# Fitting a helical minibinder to an AsnC family regulator

The site on this AsnC family transcriptional regulator from Cytophagales posed a problem of mixed chemistry. Methionines and aromatic rings lay beside the charged side chains of a helix and the polar backbone of a strand. A binder had to cover the greasy surface while compensating any polar group that it cut off from water.

Target sequence: MDKTDKALLRALQENAKLTNKELAAQLGLTITPVHERIKKLEREGYISHYSAVVNPQKVGLALHVFCSVSLKDHQKEFIEQFERDVMALEEVLECYHIGGQFDYLLKVMVKDMETYRMFVSQKLSELDNIGNVQSSFVMSEIKRSAGLPF

Starting binder, 68 residues: SFEVLFRELYQYYVMASNPGQQRELEALYNRFRAAMNAARNASRKRQKAIADKYFAQLFAMGKRFEAQ

All structures and binding effects described here were inferred by computation, and none was observed experimentally.

The binder's first helix ran across target Met113, Arg117, Ser135, Phe137 and Met139, while its third helix met target Met113, Glu114 and Arg117. Each round made substitutions in the parent, meaning the best design up to that point, and was judged against it.

## The target strand and the flank of Arg117

Round 1 combined E8D/F59Y. Binder Glu8 had hydrogen-bonded to both the backbone and the side chain of target Ser135, and binder Phe59 had rested on target Met113, Glu114 and Arg117. The pair was level with the parent by the score and was set aside. Asp8 kept only the backbone hydrogen bond, and Tyr59 no longer reached Arg117. This round alone could not distinguish two harmless changes from two that cancelled.

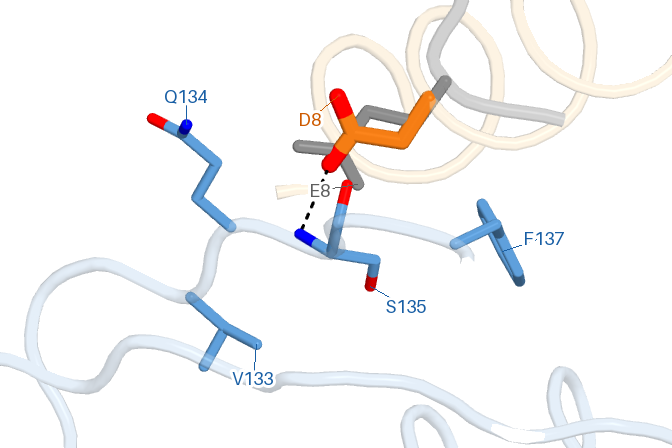
E8D beside target Val133, Gln134, Ser135 and Phe137, with the old side chain gray, the new one orange and the target's residues blue. Only one of the repeated predictions is pictured each time, with dashes for its possible hydrogen bonds; only those that persist from model to model count as bonds in the text.

Round 2 made D52E, lengthening a third-helix aspartate that had formed a salt bridge with target Arg117. The calculation was indifferent, and the parent stayed. Glu52 only grazed the arginine, which suggested that this bridge contributed little, as is common for ion pairs that compete with water.

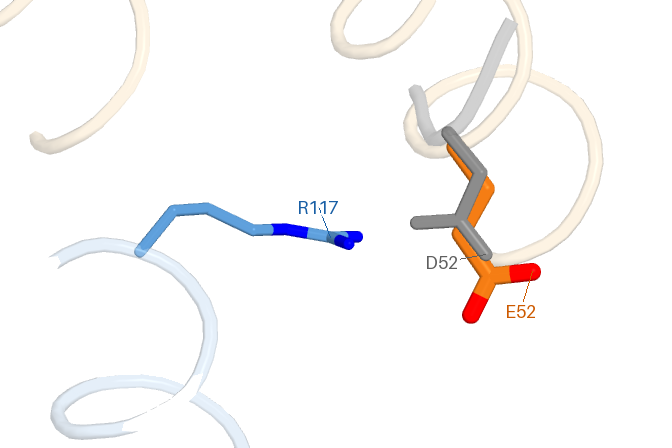
D52E next to target Arg117.

In round 3, E8S/D52E altered the binder's partners for both target Ser135 and target Arg117. The combination was predicted to destabilize the complex. No reliable binding geometry emerged, so there were no new contacts to read. Since D52E alone had been neutral, suspicion fell on Ser8, perhaps too short to serve the strand, although it was not tested separately.

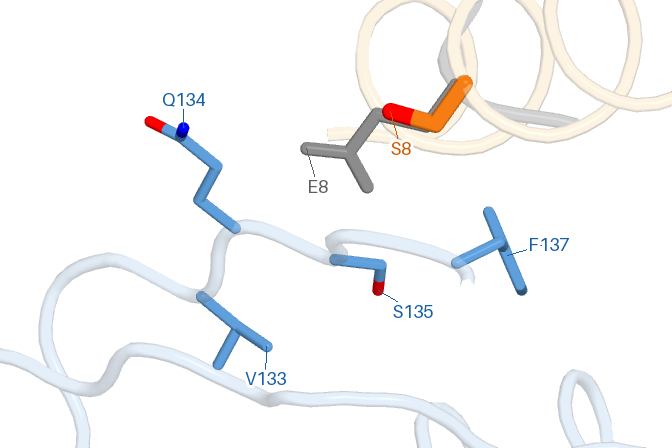
E8S near target Gln134, Ser135 and Phe137.

Round 4 made E8D by itself, removing one methylene from the glutamate that had bonded twice to target Ser135. The calculation favored it, and it became the parent. Asp8 still lay against Ser135 and bonded to its backbone, while the side-chain bond was gone. Plausibly the shorter side chain gave up less freedom on binding. The result also implied that F59Y had offset this gain in round 1.

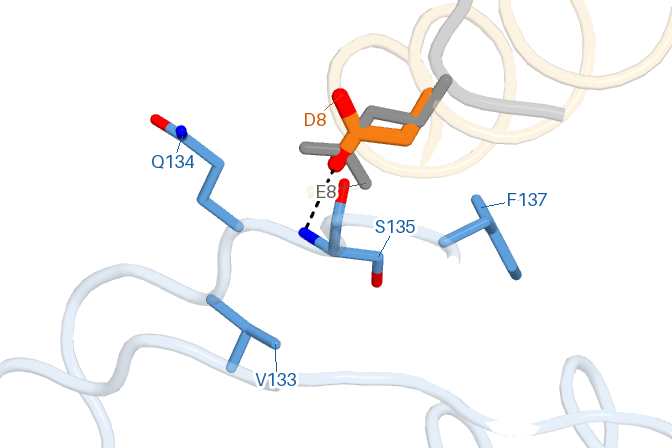
E8D with target Val133, Gln134, Ser135 and Phe137.

## Along the binder's first helix

Round 5 introduced L5W/Y13M. In the new parent, Leu5 had leaned on target Arg117 and Val120, and Tyr13 on target Met113. The variant was far inferior by the score. It could not be placed on the target with confidence. An indole may have been too bulky for the leucine's space, but losing the tyrosine ring could also have mattered.

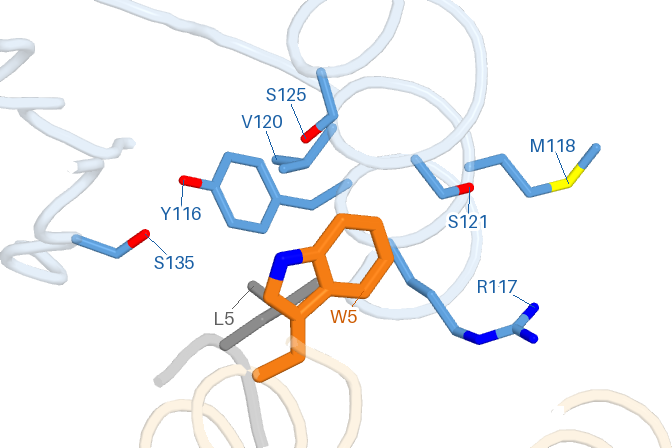
L5W among target residues including Tyr116, Arg117, Val120 and Ser135.

Round 6, L5W/L9W, replaced the same leucine together with binder Leu9, which had touched target Met113, Tyr116 and Phe137. The calculation strongly disfavored the pair and again gave no trustworthy arrangement. Two large rings one turn apart probably held the helix off the surface, though the blame could not be divided between them.

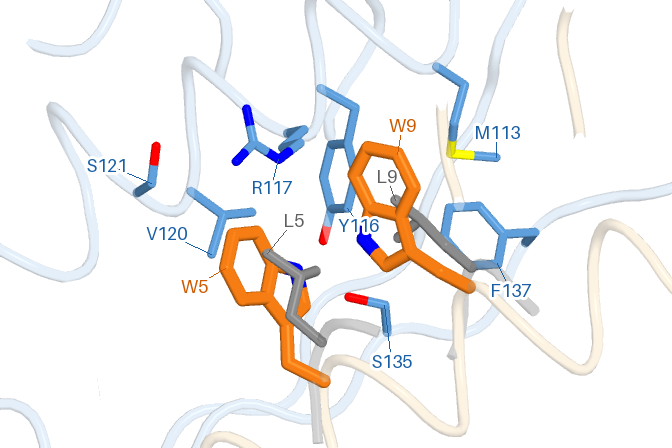
L5W and L9W facing target Met113, Tyr116, Arg117, Val120 and Phe137.

Round 7 brought R7G/D8N. Binder Arg7 had only brushed target Gln134, whereas Asp8 had held the backbone of target Ser135. A large destabilization was predicted, and the bound position became uncertain. Glycine tends to loosen a helix, and asparagine keeps aspartate's shape while giving up its charge. Either change, or both, could have been responsible.

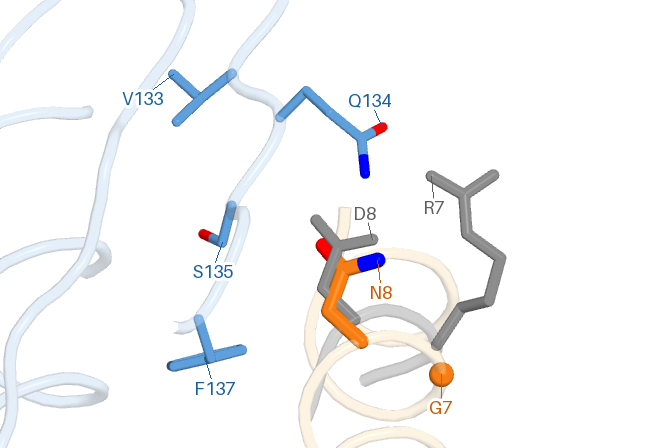
R7G and D8N alongside target Val133, Gln134, Ser135 and Phe137.

Round 8 changed both ends of the helix with F2D/M15K. Binder Phe2 had lacked a consistent partner, and Met15 had lain against target Met139. This variant was superior by the score, and both substitutions were carried forward. Asp2 formed a salt bridge with target Arg117, and Lys15 kept the Met139 contact, presumably through its methylenes.

Elsewhere, binder Leu5 gained target Tyr116, binder Tyr12 left target Leu63, binder Tyr13 left target Met113, and binder Lys48 came near the like charge of Arg117. The new bridge was an attractive explanation, especially as an acid also suits the start of a helix, but neither substitution was isolated.

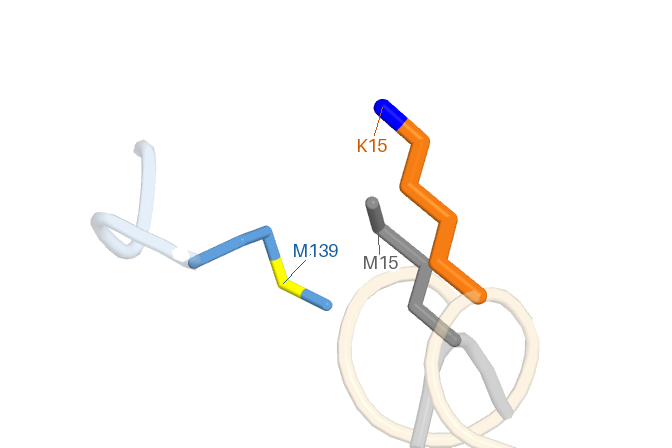
M15K beside target Met139.

Round 9 made L5F, where the leucine had contacted target Tyr116, Arg117 and Val120. The substitution was disfavored by the calculation. Phe5 kept the first two partners but traded Val120 for target Ser135 and Phe137. Together with the tryptophan variants, this suggested that a compact aliphatic side chain fitted here better than a ring, even one that reached more of the target.

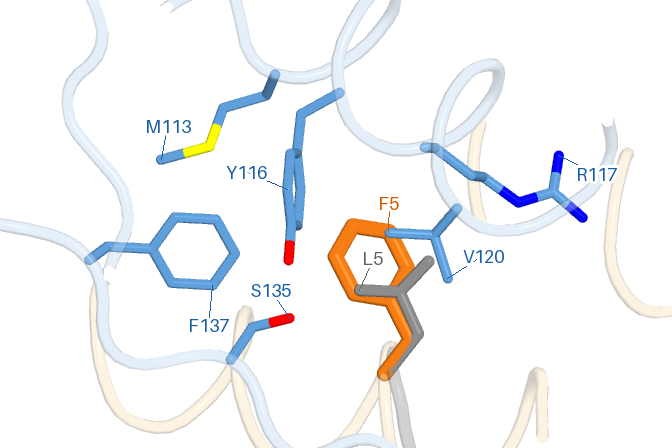
L5F amid target Tyr116, Arg117, Val120, Ser135 and Phe137.

## The edges of the interface

Round 10 made K63N in the third helix. Binder Lys63 had paired with target Glu114 in the starting design but had no persistent contact in the current parent. Predicted stability was essentially unchanged, and the lysine stayed. Asn63 found no partner either, so the original ion pair had probably been incidental.

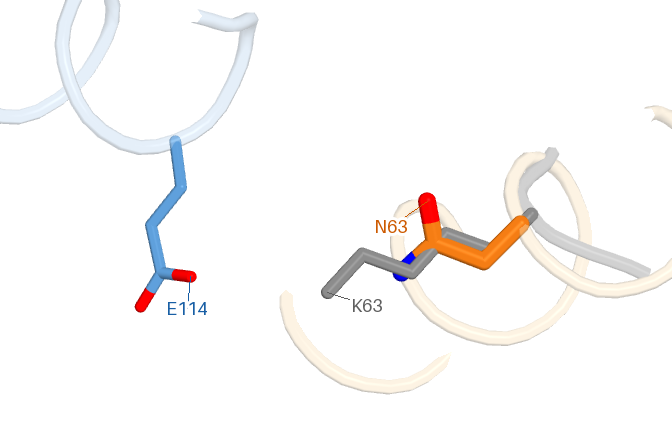
K63N with target Glu114.

In round 11, D8K reversed the charge of the binder residue bonded to the backbone of target Ser135. By the score, this was greatly inferior. The model settled on no dependable binding mode. If the carboxylate had been accepting a hydrogen bond from a backbone amide, lysine could not have replaced it, being longer and able only to donate.

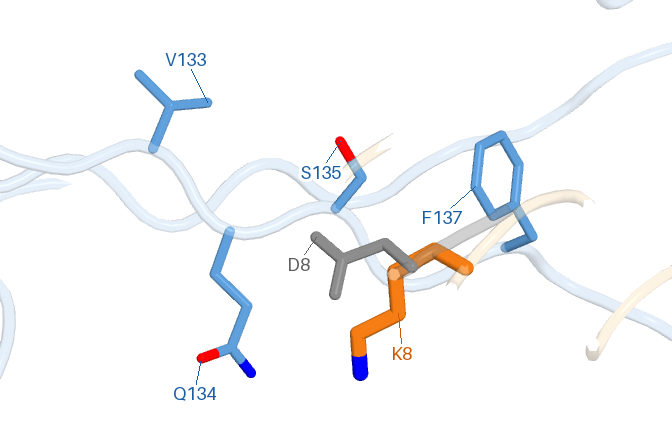
D8K near target Val133, Gln134, Ser135 and Phe137.

Round 12, V14G, removed a binder side chain that had made no lasting contact with the target. The calculation neither favored nor disfavored it, and the parent was retained. Gly14 was equally uninvolved, although binder Tyr13 regained target Met113, Leu5 lost target Val120, and Lys48 moved away from target Arg117. The helix apparently tolerated a glycine at this position.

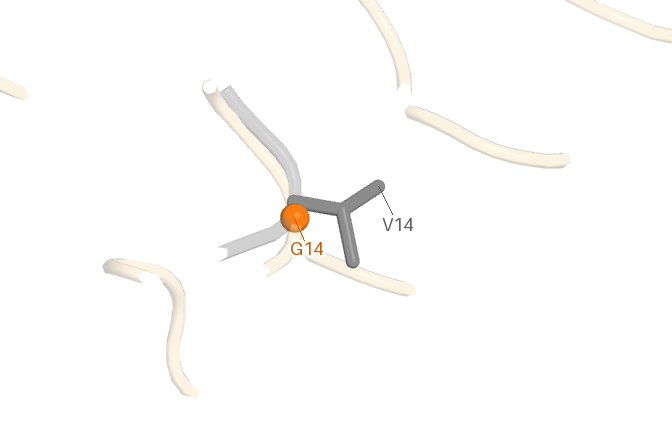
V14G, with no target residue close enough to be drawn.

## The Met113 and Phe137 patch and its neighboring strand

Round 13 made L9M in the middle of the binding face, where the leucine had sat on target Met113 and Phe137. It was predicted to stabilize the complex substantially and became the new parent. Met9 kept both contacts and added target Arg117. Binder Tyr13 also returned to Met113, and binder Lys48 no longer lay near the arginine. The likely advantage was shape, since an unbranched, flexible chain can follow a surface that a forked leucine fits less closely.

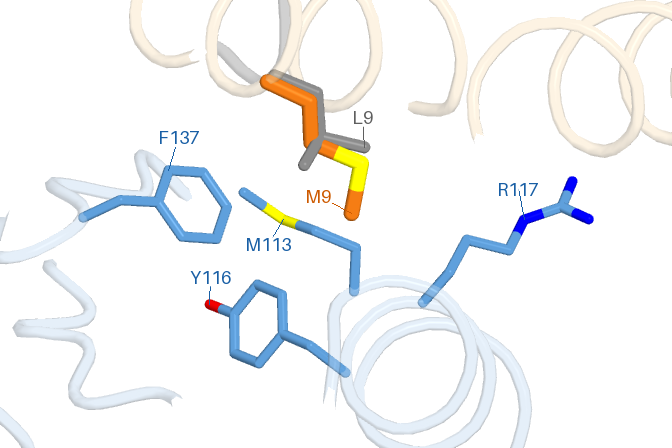
L9M among target Met113, Tyr116, Arg117 and Phe137.

Round 14 tried D8H on the aspartate that still bonded to the backbone of target Ser135. The result was inferior by the score. His8 preserved a bond to that backbone and leaned on target Gln134 and Phe137, while binder Lys48 drifted back toward target Arg117. A hydrogen bond alone therefore seemed insufficient, and aspartate's charge or small size probably counted too.

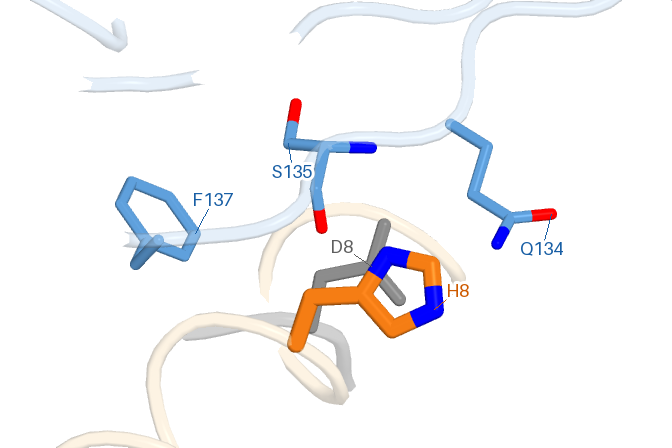
D8H beside target Gln134, Ser135 and Phe137.

Round 15 replaced that same partner of target Ser135 through D8I. The calculation disfavored it heavily. Ile8 touched target Phe137 but made no bond to the strand, binder Leu5 lost target Val120, and binder Lys48 again approached target Arg117. A hydrocarbon here likely left a backbone polar group unsatisfied, a cost that the new nonpolar contact did not repay.

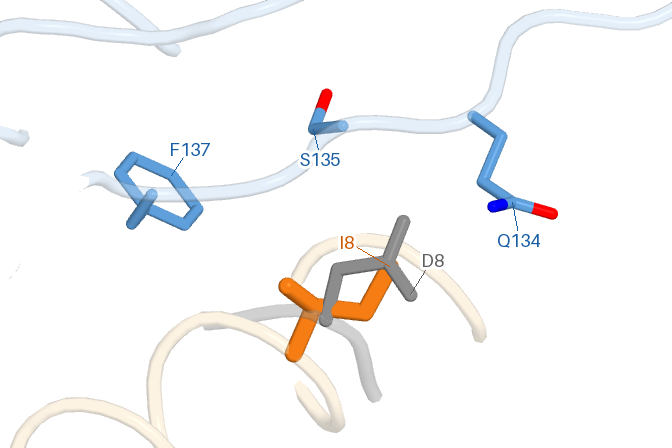
D8I with target Gln134, Ser135 and Phe137.

## Around the target helix

Round 16 combined Y13M/F55L. Binder Tyr13 had covered target Met113, and Phe55 had lain along target Arg117. The pair was predicted to destabilize the complex severely. Both new side chains kept those partners, but binder Asp2 lost its bridge to Arg117, Lys48 moved near that arginine, and Tyr12 regained target Leu63. Flat rings may have suited the sulfur and the guanidinium group better than aliphatic chains did, though the share of each substitution remained unknown.

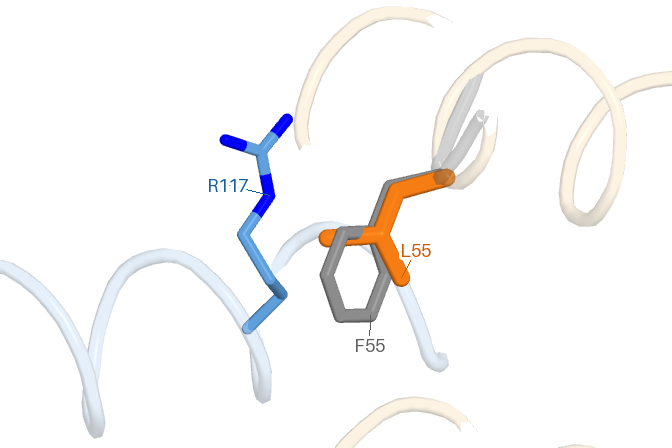
F55L next to target Arg117.

Round 17 made Y13T, changing only the tyrosine over target Met113. It was disfavored by the calculation. Thr13 made no sustained contact, and although binder Met9 picked up target Tyr116, that did not compensate. Threonine was probably too short to cover the methionine, and its branching also suits helices poorly.

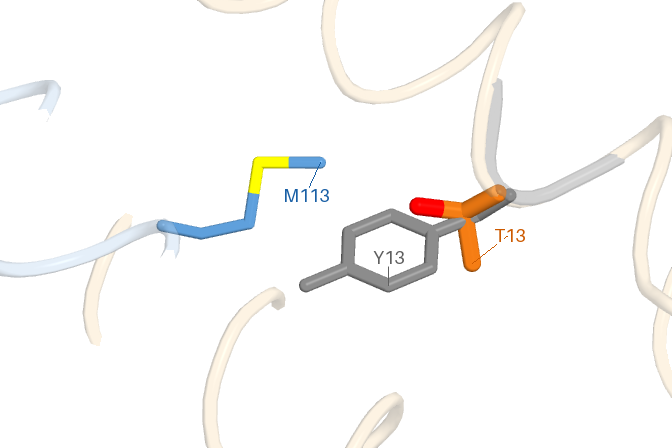
Y13T near target Met113.

Round 18 made A51G at a third-helix alanine that had only skimmed target Arg117. The score did not separate variant from parent, so the alanine remained. Gly51 was just as marginal a contact, suggesting that the methyl group added little.

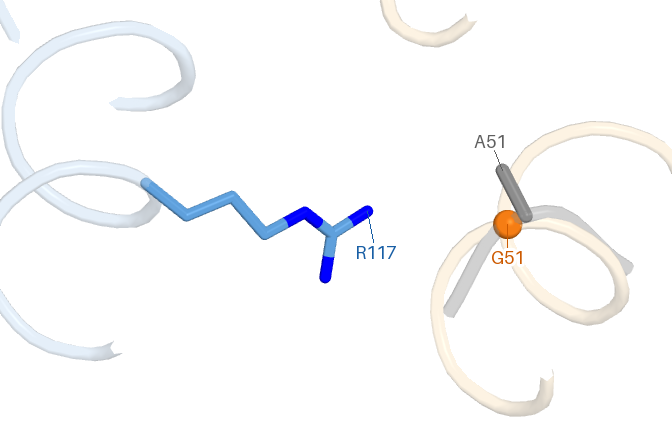
A51G beside target Arg117.

## The interface as a whole

The best design overall came from round 13. It carried F2D/E8D/L9M/M15K, was far superior to the start by the score, and had a confidently predicted interface.

Final sequence: SDEVLFRDMYQYYVKASNPGQQRELEALYNRFRAAMNAARNASRKRQKAIADKYFAQLFAMGKRFEAQ

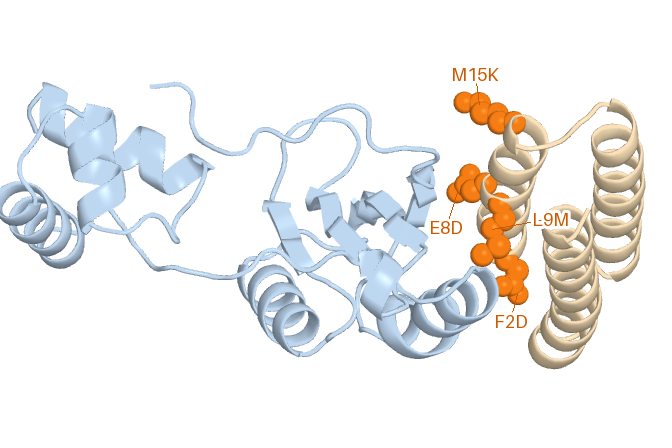
The whole final complex, with the target pale blue, the binder pale orange and the side chains that differ from the start as orange spheres.

The predictions favored a short acid at binder position 8, bonded to the backbone of target Ser135. Aspartate outranked glutamate and histidine, and far outranked lysine and isoleucine. Beside that anchor they favored moderately sized nonpolar side chains, with leucine at position 5 against target Tyr116, Arg117 and Val120, and methionine at position 9 spanning target Met113, Arg117 and Phe137.

Around this center, the preferred binder kept its aromatic residues: Tyr13 on target Met113, Phe55 on target Arg117, and Phe59 across both. Binder Tyr12 covered target Met113, Phe137 and Met139 but was never varied. Binder Asp2 and Asp52 paired with Arg117, although the Asp52 bridge appeared dispensable, and Asp2 was favored only in company with Lys15, which rested on Met139. Binder positions 14, 51 and 63 tolerated the one substitution each received. The calculations argued against a ring at position 5, the removal of the carboxylate at position 8, and the loss of aromatic cover over the target helix.